# A nanobody against a Methanoculleus mechanosensitive ion channel

The target, a Methanoculleus mechanosensitive ion channel or possibly one domain of it: MVTLPNSKVSSSVIVNYALPDVKLKIKIPISAAYGSDIKRVKEILIEIGCEAAARSKYVLSDPAPSAYFLEFGASSLDFMLIIWARAFNLAWDVQDYVNTRVYERFAEEGIEIPFPQMDVHMRE

The starting binder, a 124-residue nanobody: QVQLQESGGGLVQAGGSLRLSCTVSGRTSSVYAMGWFRQAAGKGREFVAAMYLLSGRTYHTDSVKGRFTISKDSAKNTMYLQMNSLKPEDTAVYYCAHLLGISGSTGDAEADNWGQGTQVTVSS

The site is mostly helical and highly charged. One stretch of the target presents E43, E47, E51 and R55 around the nonpolar I46, C50 and A54; another presents Y97, R101, R105, E108 and E109. Numbering runs sequentially along each chain, without any antibody scheme.

Every structure here is a prediction, and effects on binding are computed from those models rather than measured. Each candidate is built on the baseline, the best design so far, and compared with it.

## The edge of CDR2

Y59P replaces a binder tyrosine that hydrogen bonds to the target's E108. Predicted binding is far worse than the baseline's, and the complex cannot be modelled reliably. Proline cannot donate that bond and also constrains the backbone, so either may be responsible.

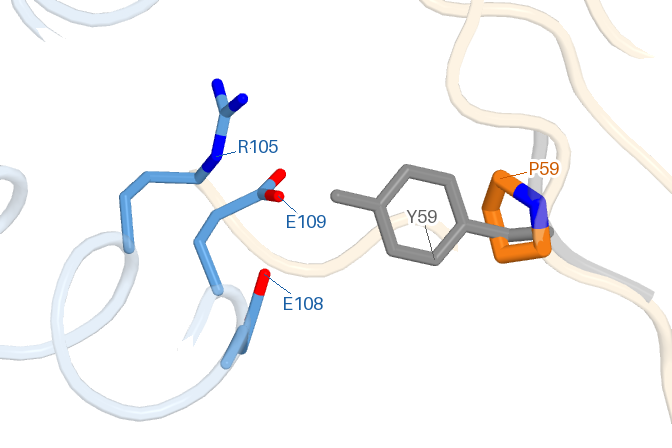
Y59P, laid onto the earlier design's pose near R105, E108 and E109, with the old side chain gray, the new one orange and target residues blue. Throughout, dashed lines are the polar contacts of just the one model drawn; a bond that most other predictions lack is treated as absent in the text.

## The start of CDR3

L100F enlarges a binder leucine that rests against the target's A54. The candidate shows a loss of predicted affinity. Its placement on the target is uncertain, so I can only suggest that the ring is too bulky for this spot.

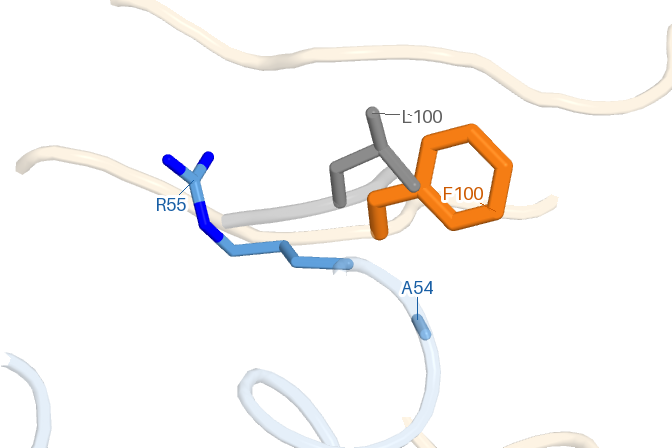
L100F beside the target's A54 and R55.

L99M changes the neighboring leucine, which has no consistent contact with the target. The computed effect is favorable, and M99 joins the baseline. The methionine makes no lasting contact either, but the binder's Y32 gains a hydrogen bond to the target's E51 as Y52 loses one, and the binder's L54 now meets the target's E47. The benefit is presumably indirect, perhaps through how the loop is seated.

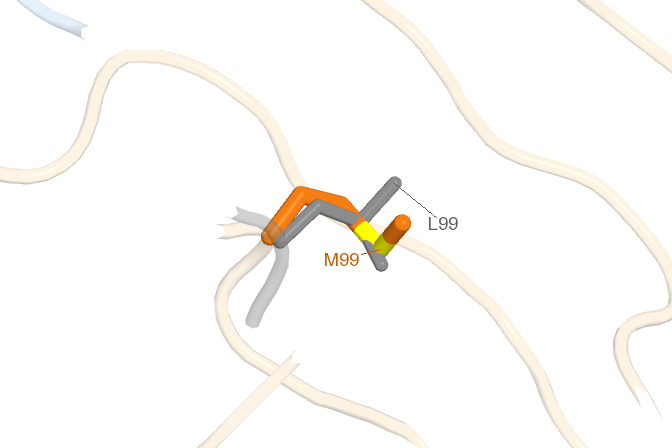
L99M, with no target residue close enough to be drawn.

L100F comes up again on the M99 background, where the leucine touches the target's A54 and its backbone hydrogen bonds to R55. Modelled binding deteriorates sharply. Again no dependable pose emerges, consistent with a poor fit for phenylalanine in either background.

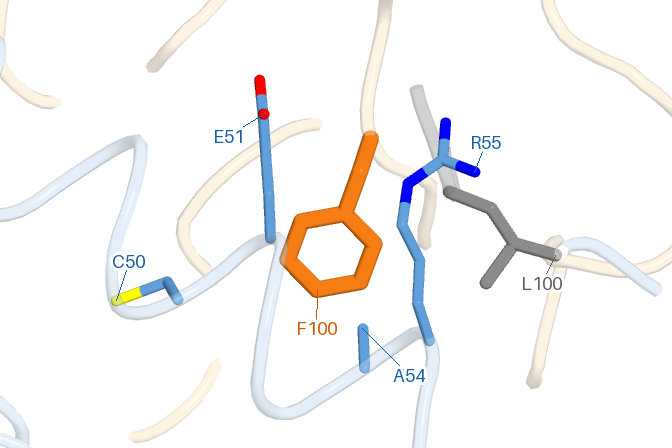
L100F with the target's C50, E51, A54 and R55.

## CDR2 and CDR3 against the helices

Y52R exchanges a binder tyrosine that lies against the target's E47 and R105 and hydrogen bonds to R101 and R105. The prediction is far worse, with no trustworthy arrangement of the complex. Arginine might seem suited to the nearby glutamates, but it removes the ring and probably brings positive charge too close to the target's arginines.

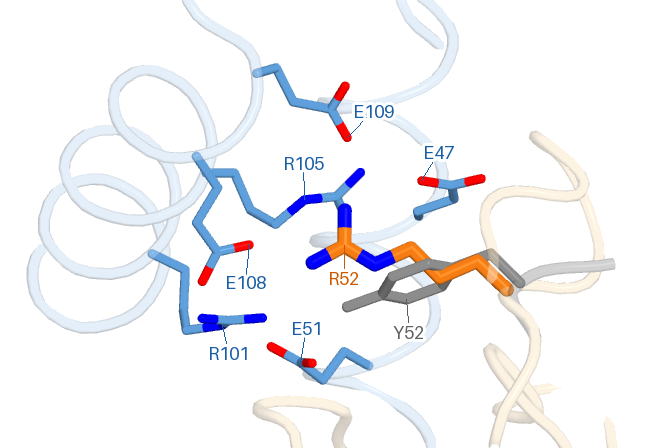
Y52R, laid onto the earlier design's pose among the target's E47, E51, R101 and R105.

L100I rearranges the leucine that contacts the target's A54 and bonds through its backbone to R55. The candidate gains predicted affinity, and I100 is carried forward with M99. Isoleucine keeps both interactions, while the binder's R57 picks up a hydrogen bond to the backbone of the target's E108. Branching nearer the main chain may steady the loop, though the local contacts don't explain the gain.

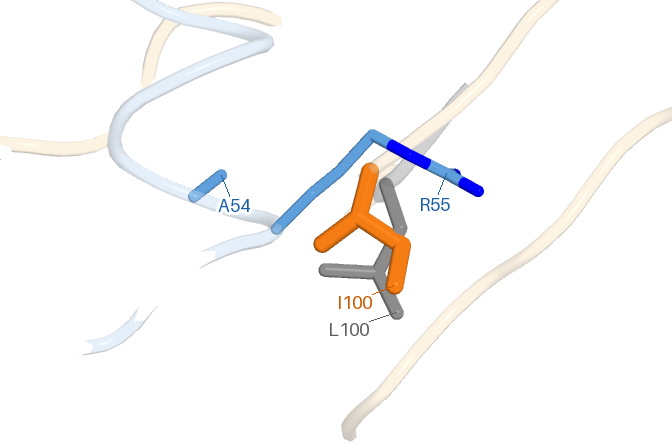
L100I next to the target's A54 and R55.

## The tip of CDR2 and the far side of CDR3

S55Y replaces a binder serine that sits against the target's E43 and hydrogen bonds to E47 through both side chain and backbone. The computed effect is strongly unfavorable. Tyrosine touches E43, I46 and E47 but loses those bonds. The binder's L54 also leaves E43 and I46, and R57 loses its new backbone partner. The ring seems to displace its neighbor from a surface that was already well covered.

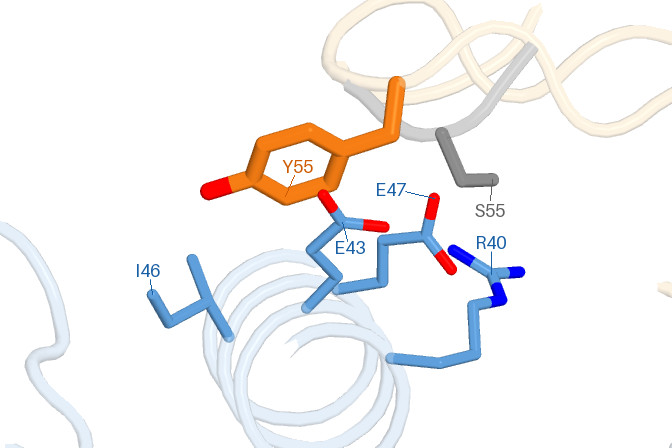
S55Y against the target's E43, I46 and E47.

G104S adds a side chain to a binder glycine whose backbone hydrogen bonds to the target's E108. Predicted binding weakens. Serine bonds to E108 through its side chain, but the backbone bond is gone. Glycine probably allows a main-chain conformation that serine adopts less easily.

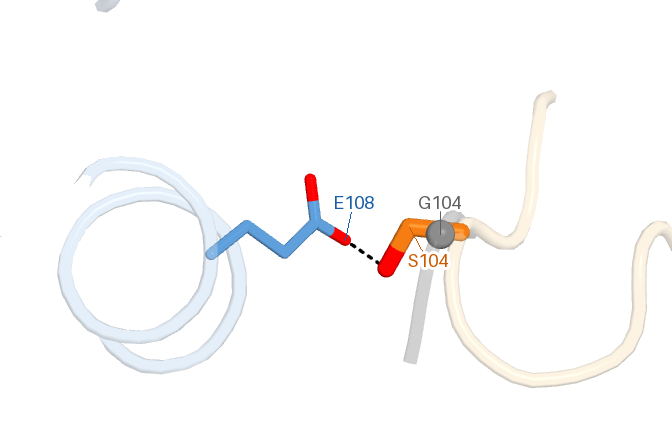
G104S beside the target's E108.

L54T shortens the binder leucine that covers the target's E43, I46 and E47. The candidate is predicted to bind far worse. Threonine only grazes E47, and is probably too short and polar to cover I46 and the aliphatic stems of the glutamates.

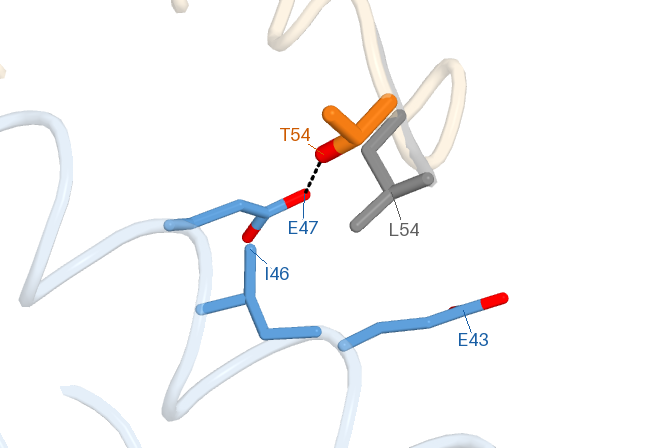
L54T with the target's E43, I46 and E47.

## The middle of CDR3

G101F puts a ring on a binder glycine that only brushes the target's E51 and R55. Predicted affinity rises, and F101 joins M99 and I100 in the baseline. The phenylalanine lies against the target's E51, R55 and R101, while hydrogen bonds from the binder's Y52 to R101 and from the I100 backbone to R55 disappear. Long charged side chains offer plenty of surface for a ring, and covering it apparently outweighs the lost bonds.

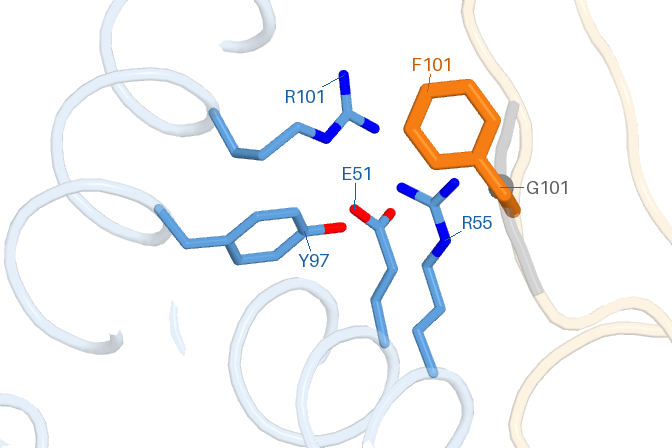
G101F among the target's E51, R55, Y97 and R101.

F101Y adds a hydroxyl to that ring, where it meets the target's E51, R55 and R101. The computed effect is about neutral, so F101 stays. Tyrosine keeps the arginine contacts but not the one to E51, and forms no new hydrogen bond. The ring itself seems to be what counts.

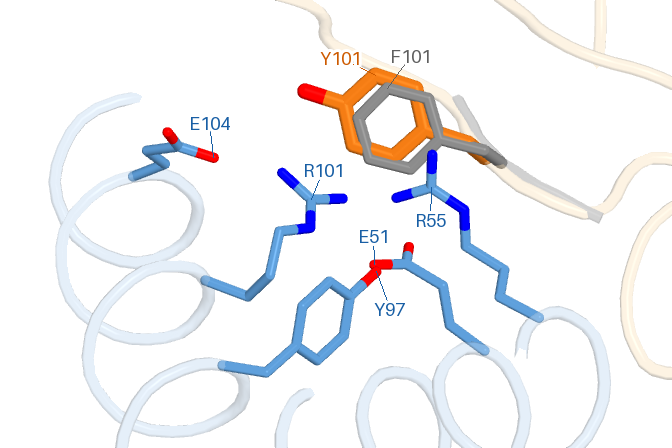
F101Y with the target's E51, R55, Y97, R101 and E104.

S103V alters a binder serine that makes only glancing contact with the target's E108. Modelled binding deteriorates severely, and the nanobody has no well-defined placement. So light a contact doesn't explain this; a branched, nonpolar residue may disturb the turn that presents the neighboring backbone to the target.

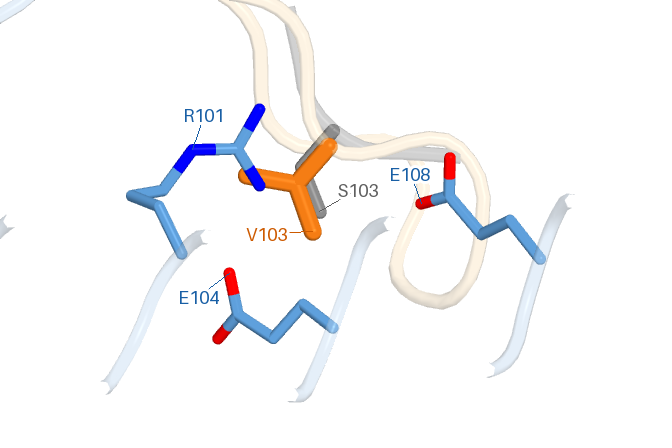
S103V near the target's R101, E104 and E108.

S105T adds a methyl group to a binder serine that rests on the target's E108 and bonds to it through the backbone. Predicted binding is about equivalent, and the baseline keeps S105. Threonine preserves the backbone bond and replaces the packing contact with a side-chain hydrogen bond, apparently an even trade.

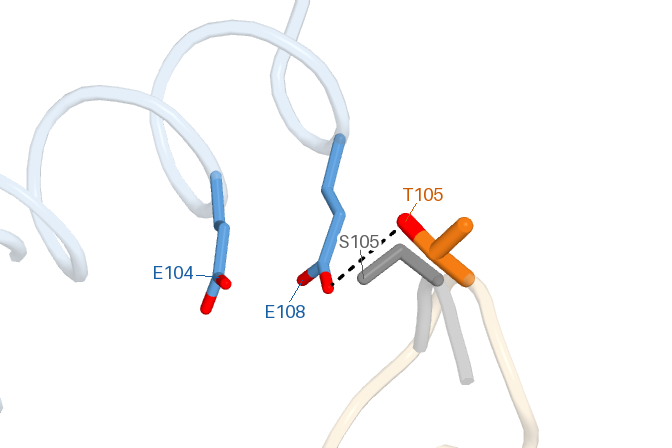
S105T beside the target's E104 and E108.

## The nonpolar contacts at A54 and I46

I100H replaces the binder isoleucine on the target's A54. The candidate loses predicted affinity. Histidine leaves A54 and only skims E51. The binder's Y52 bonds to E51 and R101 instead of R105, and L54 meets E47, while S55 loses contact with E43 and F101 with E51. As with phenylalanine, a ring seems ill suited here, and the disturbance spreads into CDR2.

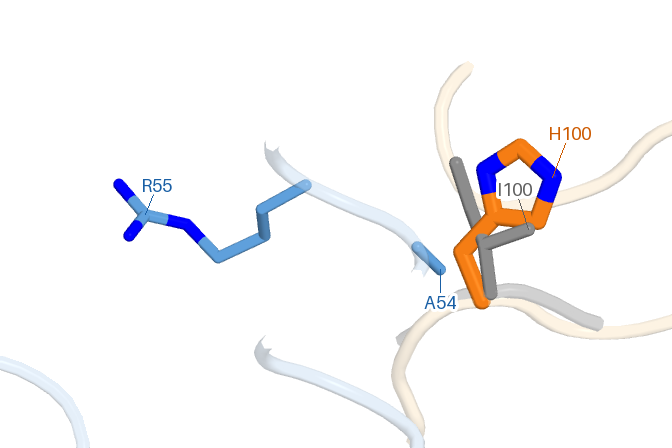
I100H near the target's A54 and R55.

L54E puts a carboxylate in place of the binder leucine on the target's E43 and I46. The computed effect is very unfavorable. The glutamate holds no stable contact, and the backbone of the binder's S55 loses its bond to E47. Repulsion from E43 and E47 likely compounds the loss of nonpolar cover seen with threonine.

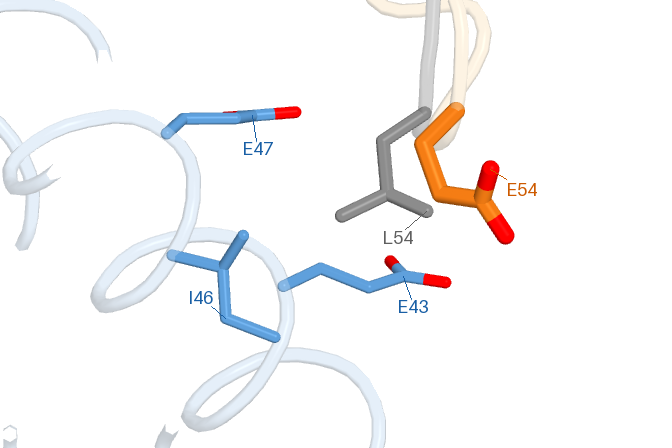
L54E with the target's E43, I46 and E47.

## Where CDR3 and CDR2 hydrogen bond to the target

I102D changes a binder isoleucine whose backbone hydrogen bonds to the target's R101. Predicted binding falls steeply, and the models give no reliable complex. Aspartate could in principle keep a backbone bond, so the isoleucine may be shaping the loop, or the new charge may sit badly near the target's E51.

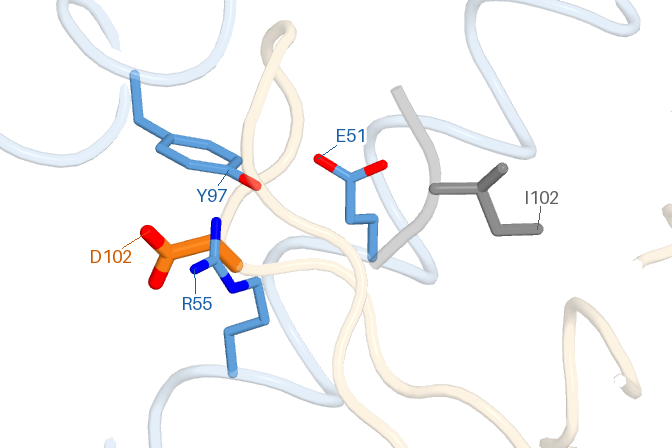
I102D, laid onto the earlier design's pose near the target's E51, R55 and Y97.

S55T adds a methyl to the binder serine that touches the target's E43 and bonds to E47 through side chain and backbone. The prediction is far worse. Threonine touches both glutamates and keeps the side-chain bond, but the backbone bond goes, and the binder's F101 loses contact with the target's R55. Tyrosine loses the same backbone bond, suggesting that it needs a very small residue here.

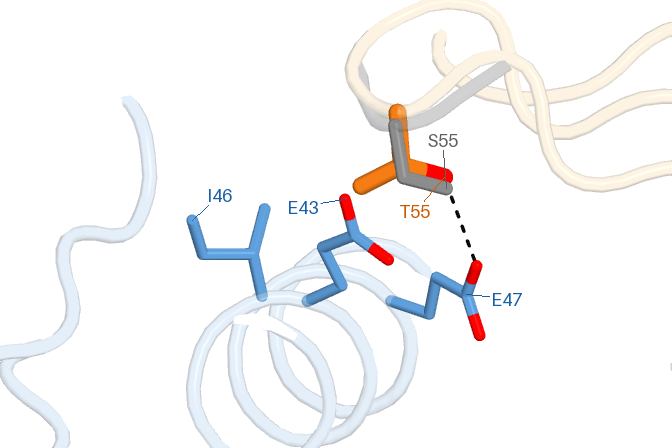
S55T with the target's E43, I46 and E47, the old binder laid onto the new pose.

## CDR3 opposite A54

I100D swaps the binder isoleucine resting on the target's A54 for an acid. The candidate shows a large loss of predicted affinity, and its pose is unresolved. A carboxylate probably pays heavily for leaving water to face an alanine, with the target's E51 nearby.

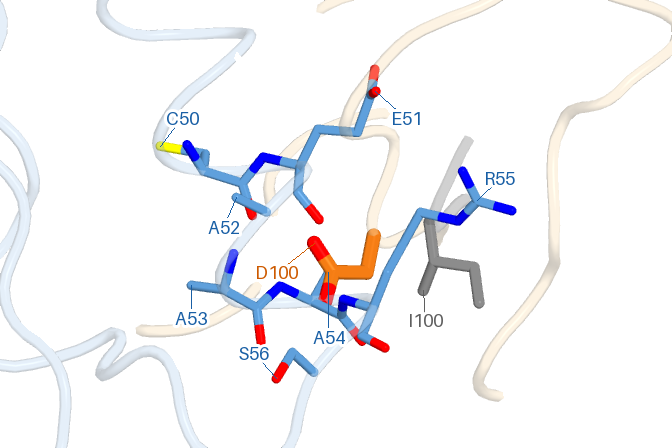
I100D, laid onto the earlier design's pose near the target's C50, E51, A54 and R55.

## The whole interface

The best design carries L99M, L100I and G101F. It is predicted to bind far better than the starting nanobody, with a confidently modelled interface.

Its sequence: QVQLQESGGGLVQAGGSLRLSCTVSGRTSSVYAMGWFRQAAGKGREFVAAMYLLSGRTYHTDSVKGRFTISKDSAKNTMYLQMNSLKPEDTAVYYCAHMIFISGSTGDAEADNWGQGTQVTVSS

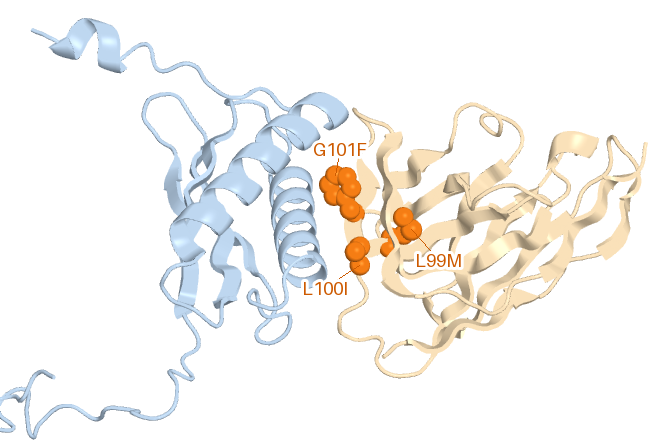
The final complex, with the target pale blue, the binder pale orange and the side chains that differ from the start as orange spheres.

For all the target's charge, the predictions favor well-fitted nonpolar side chains at several binder positions: leucine at 54 over the target's E43 and I46, isoleucine at 100 against A54, and phenylalanine or tyrosine at 101 against R55 and R101. Methionine at 99 appears to help from outside the interface.

They also favor preserving the polar anchors. The binder's Y52 bonds to the target's R105, Y59 to E108 and S55 to E47, while CDR3 uses the backbone of I102 to engage R101 and that of G104 and S105 to engage E108. Serine is preferred at 55 and 103 and glycine at 104, whereas 105 accepts serine or threonine. The binder's Y32, against C50 and E51, and its salt bridges, R57 to E109 and E110 to R55, remain in the final model but are untested by mutation.

The models argue against rings at binder position 100, extra bulk at 55, 103 or 104, a short polar residue at 54 and proline at 59. Above all, they discourage adding charge simply because the target is charged: arginine at 52 and acids at 54, 100 and 102 are each predicted to weaken binding greatly.